Designing a minibinder against a BadM/Rrf2 family regulator

A helical phenylalanine, flanked in sequence by a serine and a nearby proline, was the landmark of this site on a BadM/Rrf2 family transcriptional regulator from Actinomycetes. The binder had 91 residues. All structures and changes in binding described here came from computation, not measurement.

Target sequence: MHITARTDYALRAVLALAAADPATVTASALAAGEGMPLSFLKTILGELRGADLIVTQRGPERGYRLTRPATDISVGEVIRTVDGSLTDIRGEPAANASYEGTATHLRQVWMAADTAVQNIVDQVTLADVVTGNLPPHVRDLTG

Starting binder: LEEVKREVKELFNTGEYDLYLLVKNKDGKLLFKQKYDDIDFFLHDFDEFAKVFIEEAGMPPKIEIKPVSDDTLAFILTFPKESIIILLKEK

Backbone model:
Amino acid sequence: MHITARTDYALRAVLALAAADPATVTASALAAGEGMPLSFLKTILGELRGADLIVTQRGPERGYRLTRPATDISVGEVIRTVDGSLTDIRGEPAANASYEGTATHLRQVWMAADTAVQNIVDQVTLADVVTGNLPPHVRDLTG
Amino acid sequence: LEEVKREVKELFNTGEYDLYLLVKNKDGKLLFKQKYDDIDFFLHDFDEFAKVFIEEAGMPPKIEIKPVSDDTLAFILTFPKESIIILLKEK
């Protein structure tokens, strides 16, 4: 499993927006607060806005905010928006893996692993991360 | 940029080097650092940073290749506002 630089920054950006909500945050403030390159962050914000996860706000509170409450946006949704899959096998999704002979059932093993990862990230909201109130099964895995 | 990627890939594929990608601002503040065990993951992140910084600058970076210690070779790509630093450190 590999988290790209883009996905890492995207998650950090939306978490900062979730923590500030209902206040907005400018791109410059996000870049400064998280220590990331502003120009790279702006491309990420563009992608998140194009996917309707964030919106620009005008007027005295100009900046970015989430389009939905942080309780309604999962970590998994953000990952899929910017990266698609976390568990590629030789550059392919686990569902596309093909095996023969004694290895014939490895595809199901990789699909099960991918499902387990998706179940974790899809059940954790941005609000859960900001508050530290992670779901019980996540807390139980990390001890 | 293609020649930098080709040389980095050749050195990484010897199995003799650890590979790092760093991004710094012009004041030297570290903004990103990662070690890579897979050349394709490195190339993905490198290409994404390079594309953005080239578009921001409107021009290609200055490229410098130099040893930075007895066991480490650096590829330094300097943009007006950022630098990308690739480190190949002998295992």

That landmark, the target's Phe40, lay against Glu48, Phe49 and Val52 on the binder's second helix. The same helix reached the target's His2, Thr4, Ala5, Tyr9, Pro37, Ser39 and Thr43, while Leu31 and Phe32 on the binder's second strand added further contacts. Every substitution was made in the binder, starting from the best design so far, called the incumbent.

Design 1. Gln34→Thr + Phe49→Leu was predicted to disfavor binding strongly. Gln34 had only grazed the target's His2, whereas Phe49 had rested on its Ala5, Tyr9 and Phe40. No reliable complex emerged. Losing an aromatic ring between two target aromatics was the likelier cause, although the substitutions were not separated.

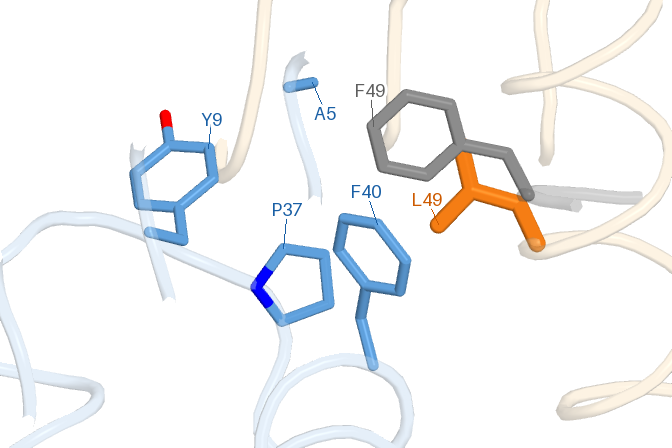
Phe49→Leu beside the target's Ala5, Tyr9, Pro37 and Phe40, with the old side chain gray, the new one orange and target residues blue. Dashes in these pictures mark polar contacts in a single prediction; only those that persist from model to model count as bonds in the text.

Design 2. Carrying Phe32→Arg, the modelled complex appeared more stable than the incumbent's. The phenylalanine had packed against the target's Ala5 and Tyr9. Arginine kept the Ala5 contact and formed a salt bridge with the target's Asp8, which plausibly outweighed its closeness to the target's positive Arg12 and the loss of a backbone hydrogen bond from binder Leu31 to Tyr9. This design became the incumbent.

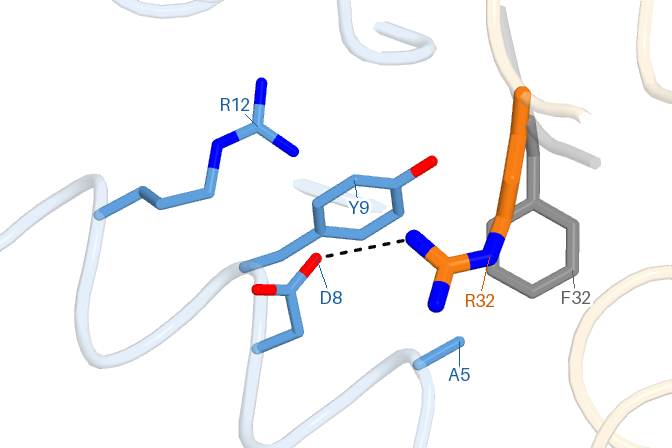
Phe32→Arg with the target's Ala5, Asp8, Tyr9 and Arg12.

Design 3. The complex bearing Phe53→Ile was predicted to be far looser than the incumbent's. Phe53 had lain against the target's Pro37, a favorable pairing of rings. With isoleucine the binder could not be placed with confidence, perhaps because a side chain branched so near the backbone fitted this helical position poorly.

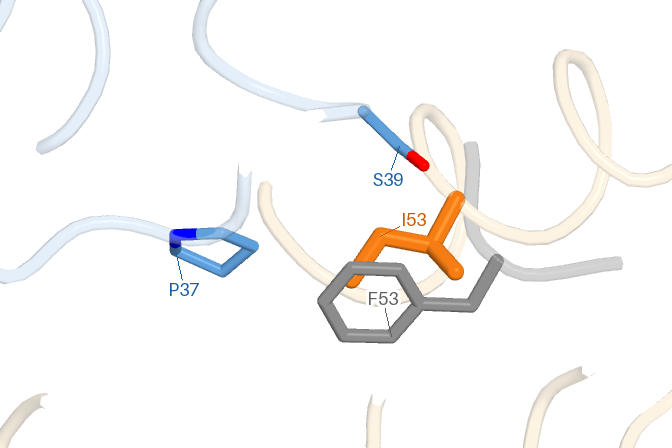
Phe53→Ile near the target's Pro37 and Ser39.

Design 4. With Phe41→Tyr + Phe49→His, computed binding came out much weaker. Phe41 had covered the target's His2, Ile3 and Thr4, and Phe49 its Ala5, Tyr9 and Phe40. The variant's position was uncertain. Both substitutions put polar atoms into packing contacts, and either could have been responsible.

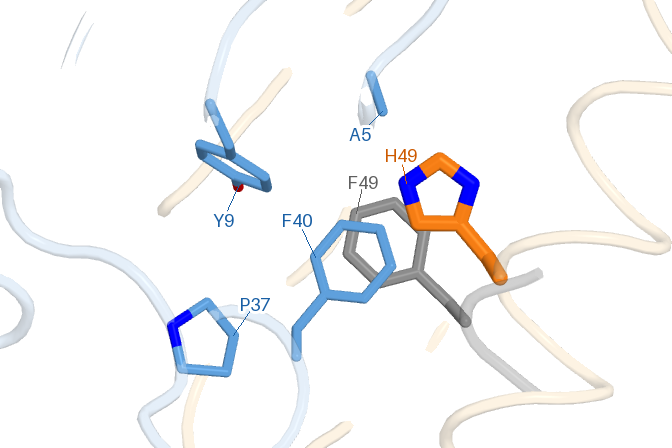
Phe49→His among the target's Ala5, Tyr9, Pro37 and Phe40.

Design 5. Glu48→Asp + Phe53→Leu had a neutral influence on predicted binding. Aspartate kept the glutamate's salt bridge to the target's Arg6 and its contact with Phe40. Leucine left the target's Pro37 and just brushed Ser39, but binder Val23 now met Pro37 and binder Arg32 hydrogen-bonded to Tyr9, possibly compensating. The incumbent stayed, though position 53 evidently did not always need a ring.

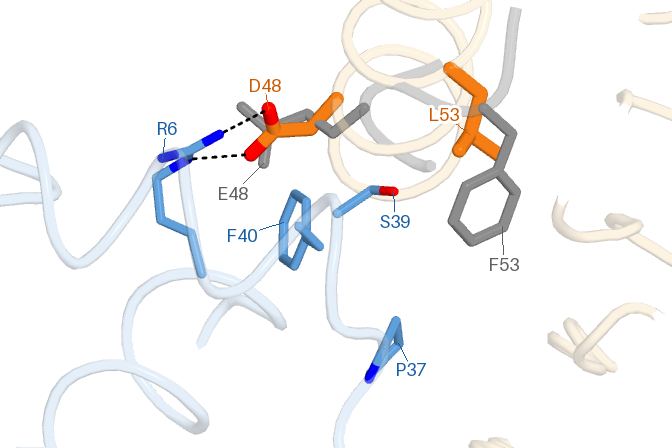
Glu48→Asp + Phe53→Leu with the target's Arg6, Pro37, Ser39 and Phe40.

Design 6. Carrying Glu48→Arg, the complex appeared far less stable in the prediction, with no dependable binding arrangement. Glutamate had paired with the target's Arg6 and leaned on Phe40. Reversing the charge presumably turned that attraction into repulsion.

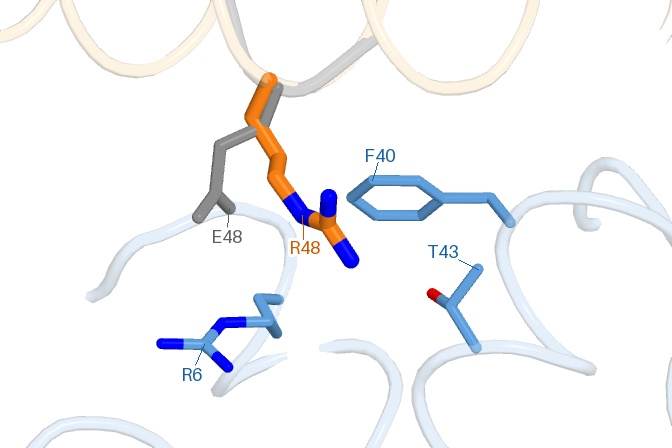
Glu48→Arg overlaid on the earlier pose, near the target's Arg6, Phe40 and Thr43.

Design 7. The complex bearing Glu48→Asp + Val52→Tyr was expected to be much looser, and its geometry was unresolved. Val52 had nestled against the target's Ser39, Phe40 and Thr43. Since Asp48 had been tolerated in design 5, suspicion fell on tyrosine, which was probably too bulky for that space.

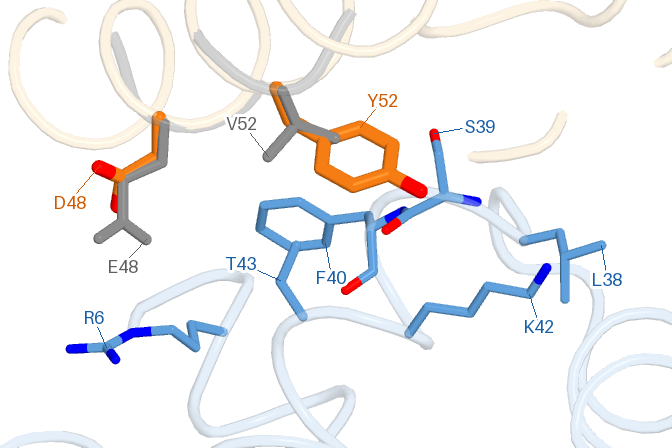
Val52→Tyr + Glu48→Asp overlaid on the earlier pose, by the target's Arg6, Ser39, Phe40 and Thr43.

Design 8. With Glu82→Ser, predicted binding came out far weaker than for the incumbent. Glu82, on the binder's fifth strand, had made only glancing contact with the target's Ser39, yet shortening and neutralizing it left no credible complex. So slight a contact did not explain the loss.

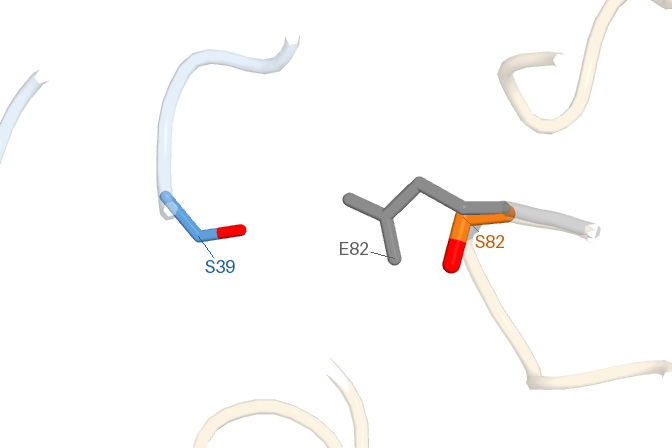
Glu82→Ser overlaid on the earlier pose, beside the target's Ser39.

Design 9. Asp38→Asn + Glu48→Trp strongly disfavored binding in the model, and no trustworthy pose was found. Asp38, in a binder loop, had touched the target's His2, and Glu48 had engaged its Arg6 and Phe40. Tryptophan could not supply that salt bridge, a plausible cause, but the pair removed two negative charges at once.

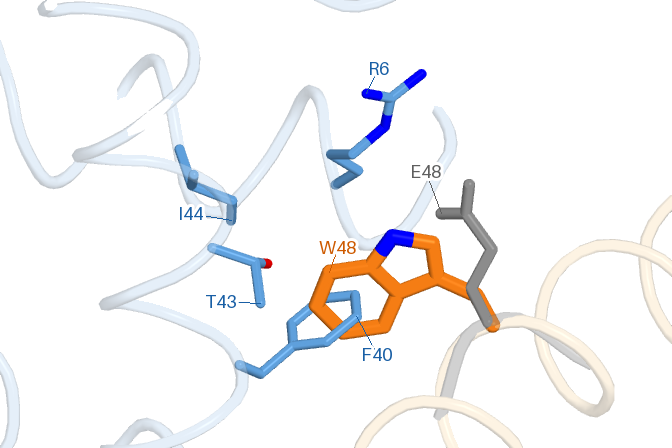
Glu48→Trp overlaid on the earlier pose, near the target's Arg6, Phe40, Thr43 and Ile44.

Design 10. Carrying Asp45→Glu, the predicted complex appeared more stable. Both acids hydrogen-bonded to the backbone of the target's Ala5, but the longer one packed on Thr4 instead of Ala5. Binder Leu31 gained contact with the target's Gly35, while binder Phe41 and His44 lost contact with Ile3 and Thr4, respectively. These exchanges gave no obvious reason for the gain. Glu45 was carried forward.

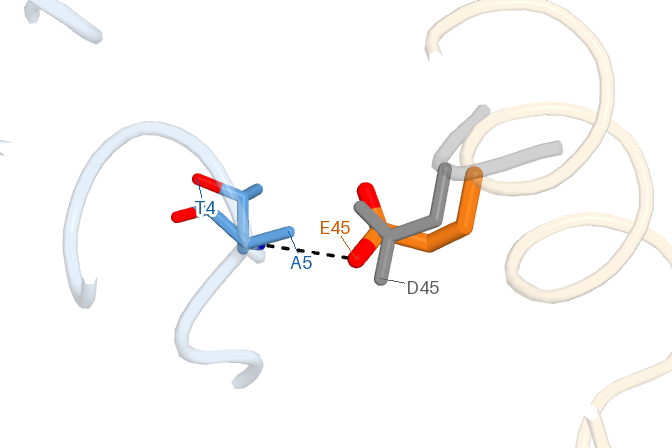
Asp45→Glu against the target's Thr4 and Ala5.

Design 11. The complex bearing Glu48→Asp + Ile85→Val was predicted to be tighter than the incumbent's. The shorter acid preserved the contacts with the target's Arg6 and Phe40, and neither residue at position 85, on the fifth strand, touched the target consistently. Both substitutions were kept, but the contacts did not show which had helped.

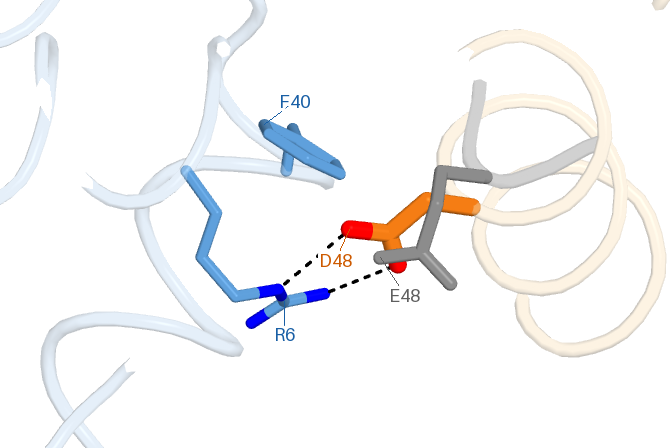
Glu48→Asp with the target's Arg6 and Phe40.

Design 12. With Val4→Ile + Glu90→Lys, computed binding came out stronger. Neither position, on the first helix and fifth strand respectively, made steady contact with the target before or after. Binder Glu82, however, gained a hydrogen bond to the backbone of the target's Ser39, suggesting an indirect effect. The pair entered the incumbent together.

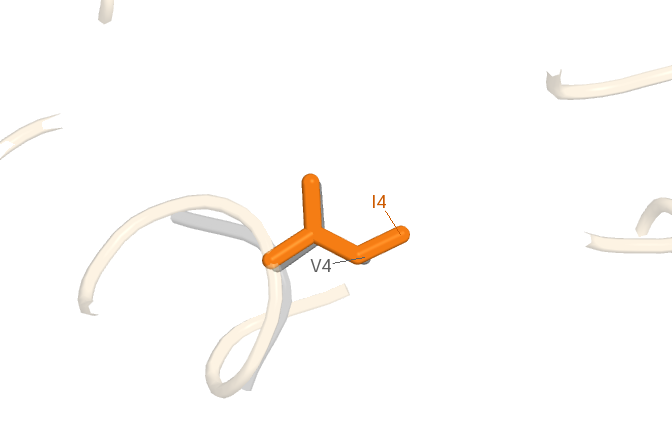
Val4→Ile, with no target residue close enough to be drawn.

Design 13. Arg32→Glu was predicted to disfavor binding heavily, leaving the pose in doubt. Arginine had packed on the target's Ala5, paired with Asp8 and by now hydrogen-bonded to Tyr9. Glutamate might have suited the target's nearby Arg12, but the result implied that complementing Asp8 mattered more.

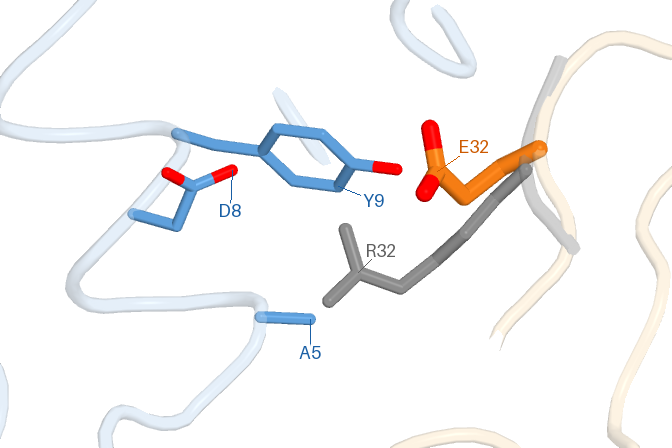
Arg32→Glu overlaid on the earlier pose, facing the target's Ala5, Asp8 and Tyr9.

Design 14. Carrying Asp48→Met, the modelled complex appeared much less stable and had no well-defined arrangement. Methionine could in principle pack on the target's Phe40 as aspartate had, but could not form the salt bridge to Arg6. This single substitution argued that charge was what the position needed.

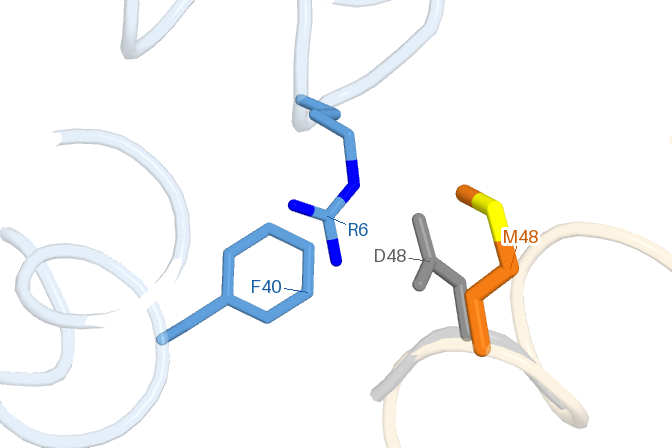
Asp48→Met overlaid on the earlier pose, beside the target's Arg6 and Phe40.

Design 15. The complex bearing Phe41→Ile + Glu45→Leu was expected to be far looser, and could not be modelled reliably. Phe41 had covered the target's His2 and Thr4, while Glu45 had touched Thr4 and hydrogen-bonded to the Ala5 backbone. The pair removed both a ring and a hydrogen-bond acceptor from the target's N-terminal segment, so the blame could not be divided.

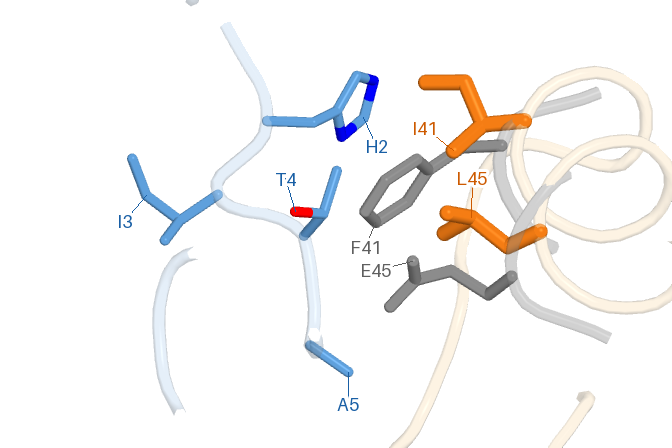
Glu45→Leu + Phe41→Ile overlaid on the earlier pose, along the target's His2, Ile3, Thr4 and Ala5.

Design 16. With Glu45→Asp, predicted binding came out about equal to the incumbent's. Aspartate kept the hydrogen bond to the target's Ala5 backbone and shifted its packing from Thr4 to Ala5. Contacts elsewhere were traded: binder Glu56, for example, gained a hydrogen bond to the target's Ser39 while binder Glu82 lost one. Glu45 stayed, but its advantage in design 10 seemed to depend on context.

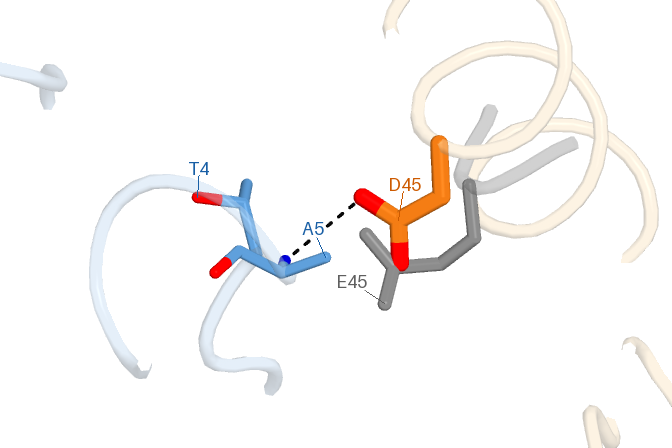
Glu45→Asp next to the target's Thr4 and Ala5.

Design 17. Phe41→Leu disfavored binding in the prediction. Leucine still touched the target's His2 but no longer reached Thr4, and binder Asp38 lost its hydrogen bond to His2. The broader phenyl ring apparently covered this stretch better, and it was retained.

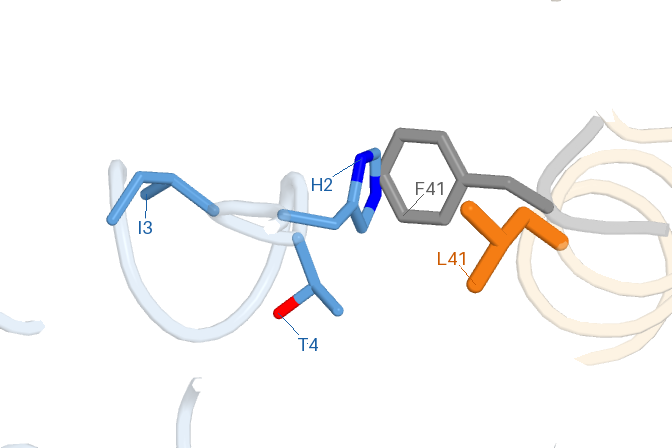
Phe41→Leu by the target's His2, Ile3 and Thr4.

Design 18. Carrying Val23→Ile + Val52→Tyr, the computed complex appeared far less stable, with no convincing placement. Val23, on the first strand, had packed on the target's Pro37, and Val52 on its Ser39, Phe40 and Thr43. Tyr52 had now accompanied two large losses, which supported crowding, although it was never tested alone.

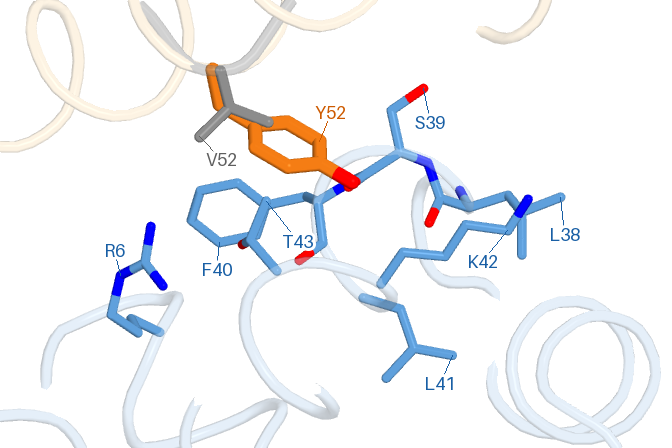
Val52→Tyr overlaid on the earlier pose, near the target's Ser39, Phe40 and Thr43.

Design 19. The complex bearing Phe49→Trp was predicted to be much looser than the incumbent's. Tryptophan kept the contacts with the target's Ala5, Tyr9 and Phe40 and added Pro37. However, binder Val23 lost Pro37, binder Phe53 lost the target's Ser39, and binder Glu82 lost its hydrogen bond to the Ser39 backbone. The larger ring seemed to gain its contact by displacing its neighbors.

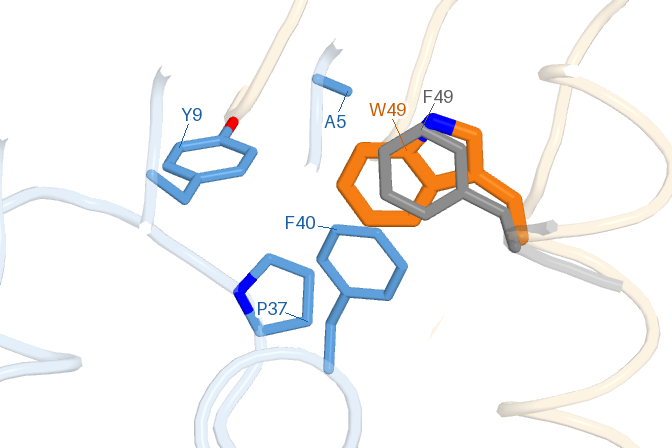
Phe49→Trp amid the target's Ala5, Tyr9, Pro37 and Phe40.

The best overall was design 12, carrying Val4→Ile + Phe32→Arg + Asp45→Glu + Glu48→Asp + Ile85→Val + Glu90→Lys. Its interface was modelled with confidence, and its predicted binding was far better than the starting binder's.

Final binder: LEEIKREVKELFNTGEYDLYLLVKNKDGKLLRKQKYDDIDFFLHEFDDFAKVFIEEAGMPPKIEIKPVSDDTLAFILTFPKESIVILLKKK

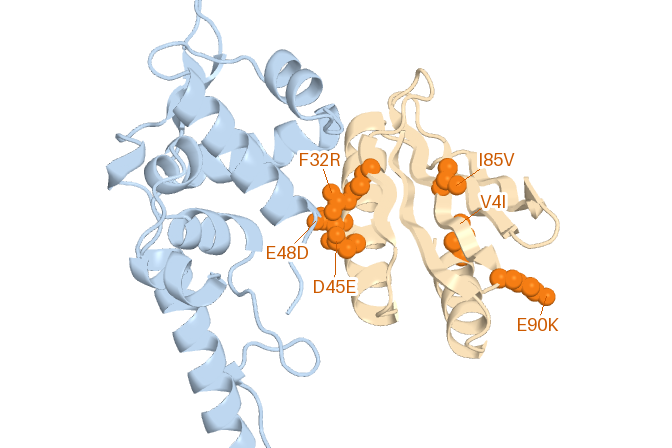
The whole final complex, with the target pale blue, the binder pale orange and side chains differing from the start as orange spheres.

The predictions favored a closely fitted hydrophobic center on the binder: Phe49 against the target's Ala5, Tyr9 and Phe40, and a small Val52 against its Ser39, Phe40 and Thr43. Binder Val23, Leu31 and Phe53 covered the target's Pro37, and binder Phe41 spanned His2 and Thr4. Around this center they favored arginine at binder position 32 for the target's Asp8, an acid at 48 for Arg6, an acid of either length at 45 for the Ala5 backbone, and glutamate at 82 near Ser39.

They disfavored reversing the charge at 32 or 48, neutralizing 48, and placing serine at 82, isoleucine at 53, leucine at 41 or tryptophan at 49. Smaller or more polar residues at 49 and tyrosine at 52 also looked best avoided, although that evidence came only from paired substitutions.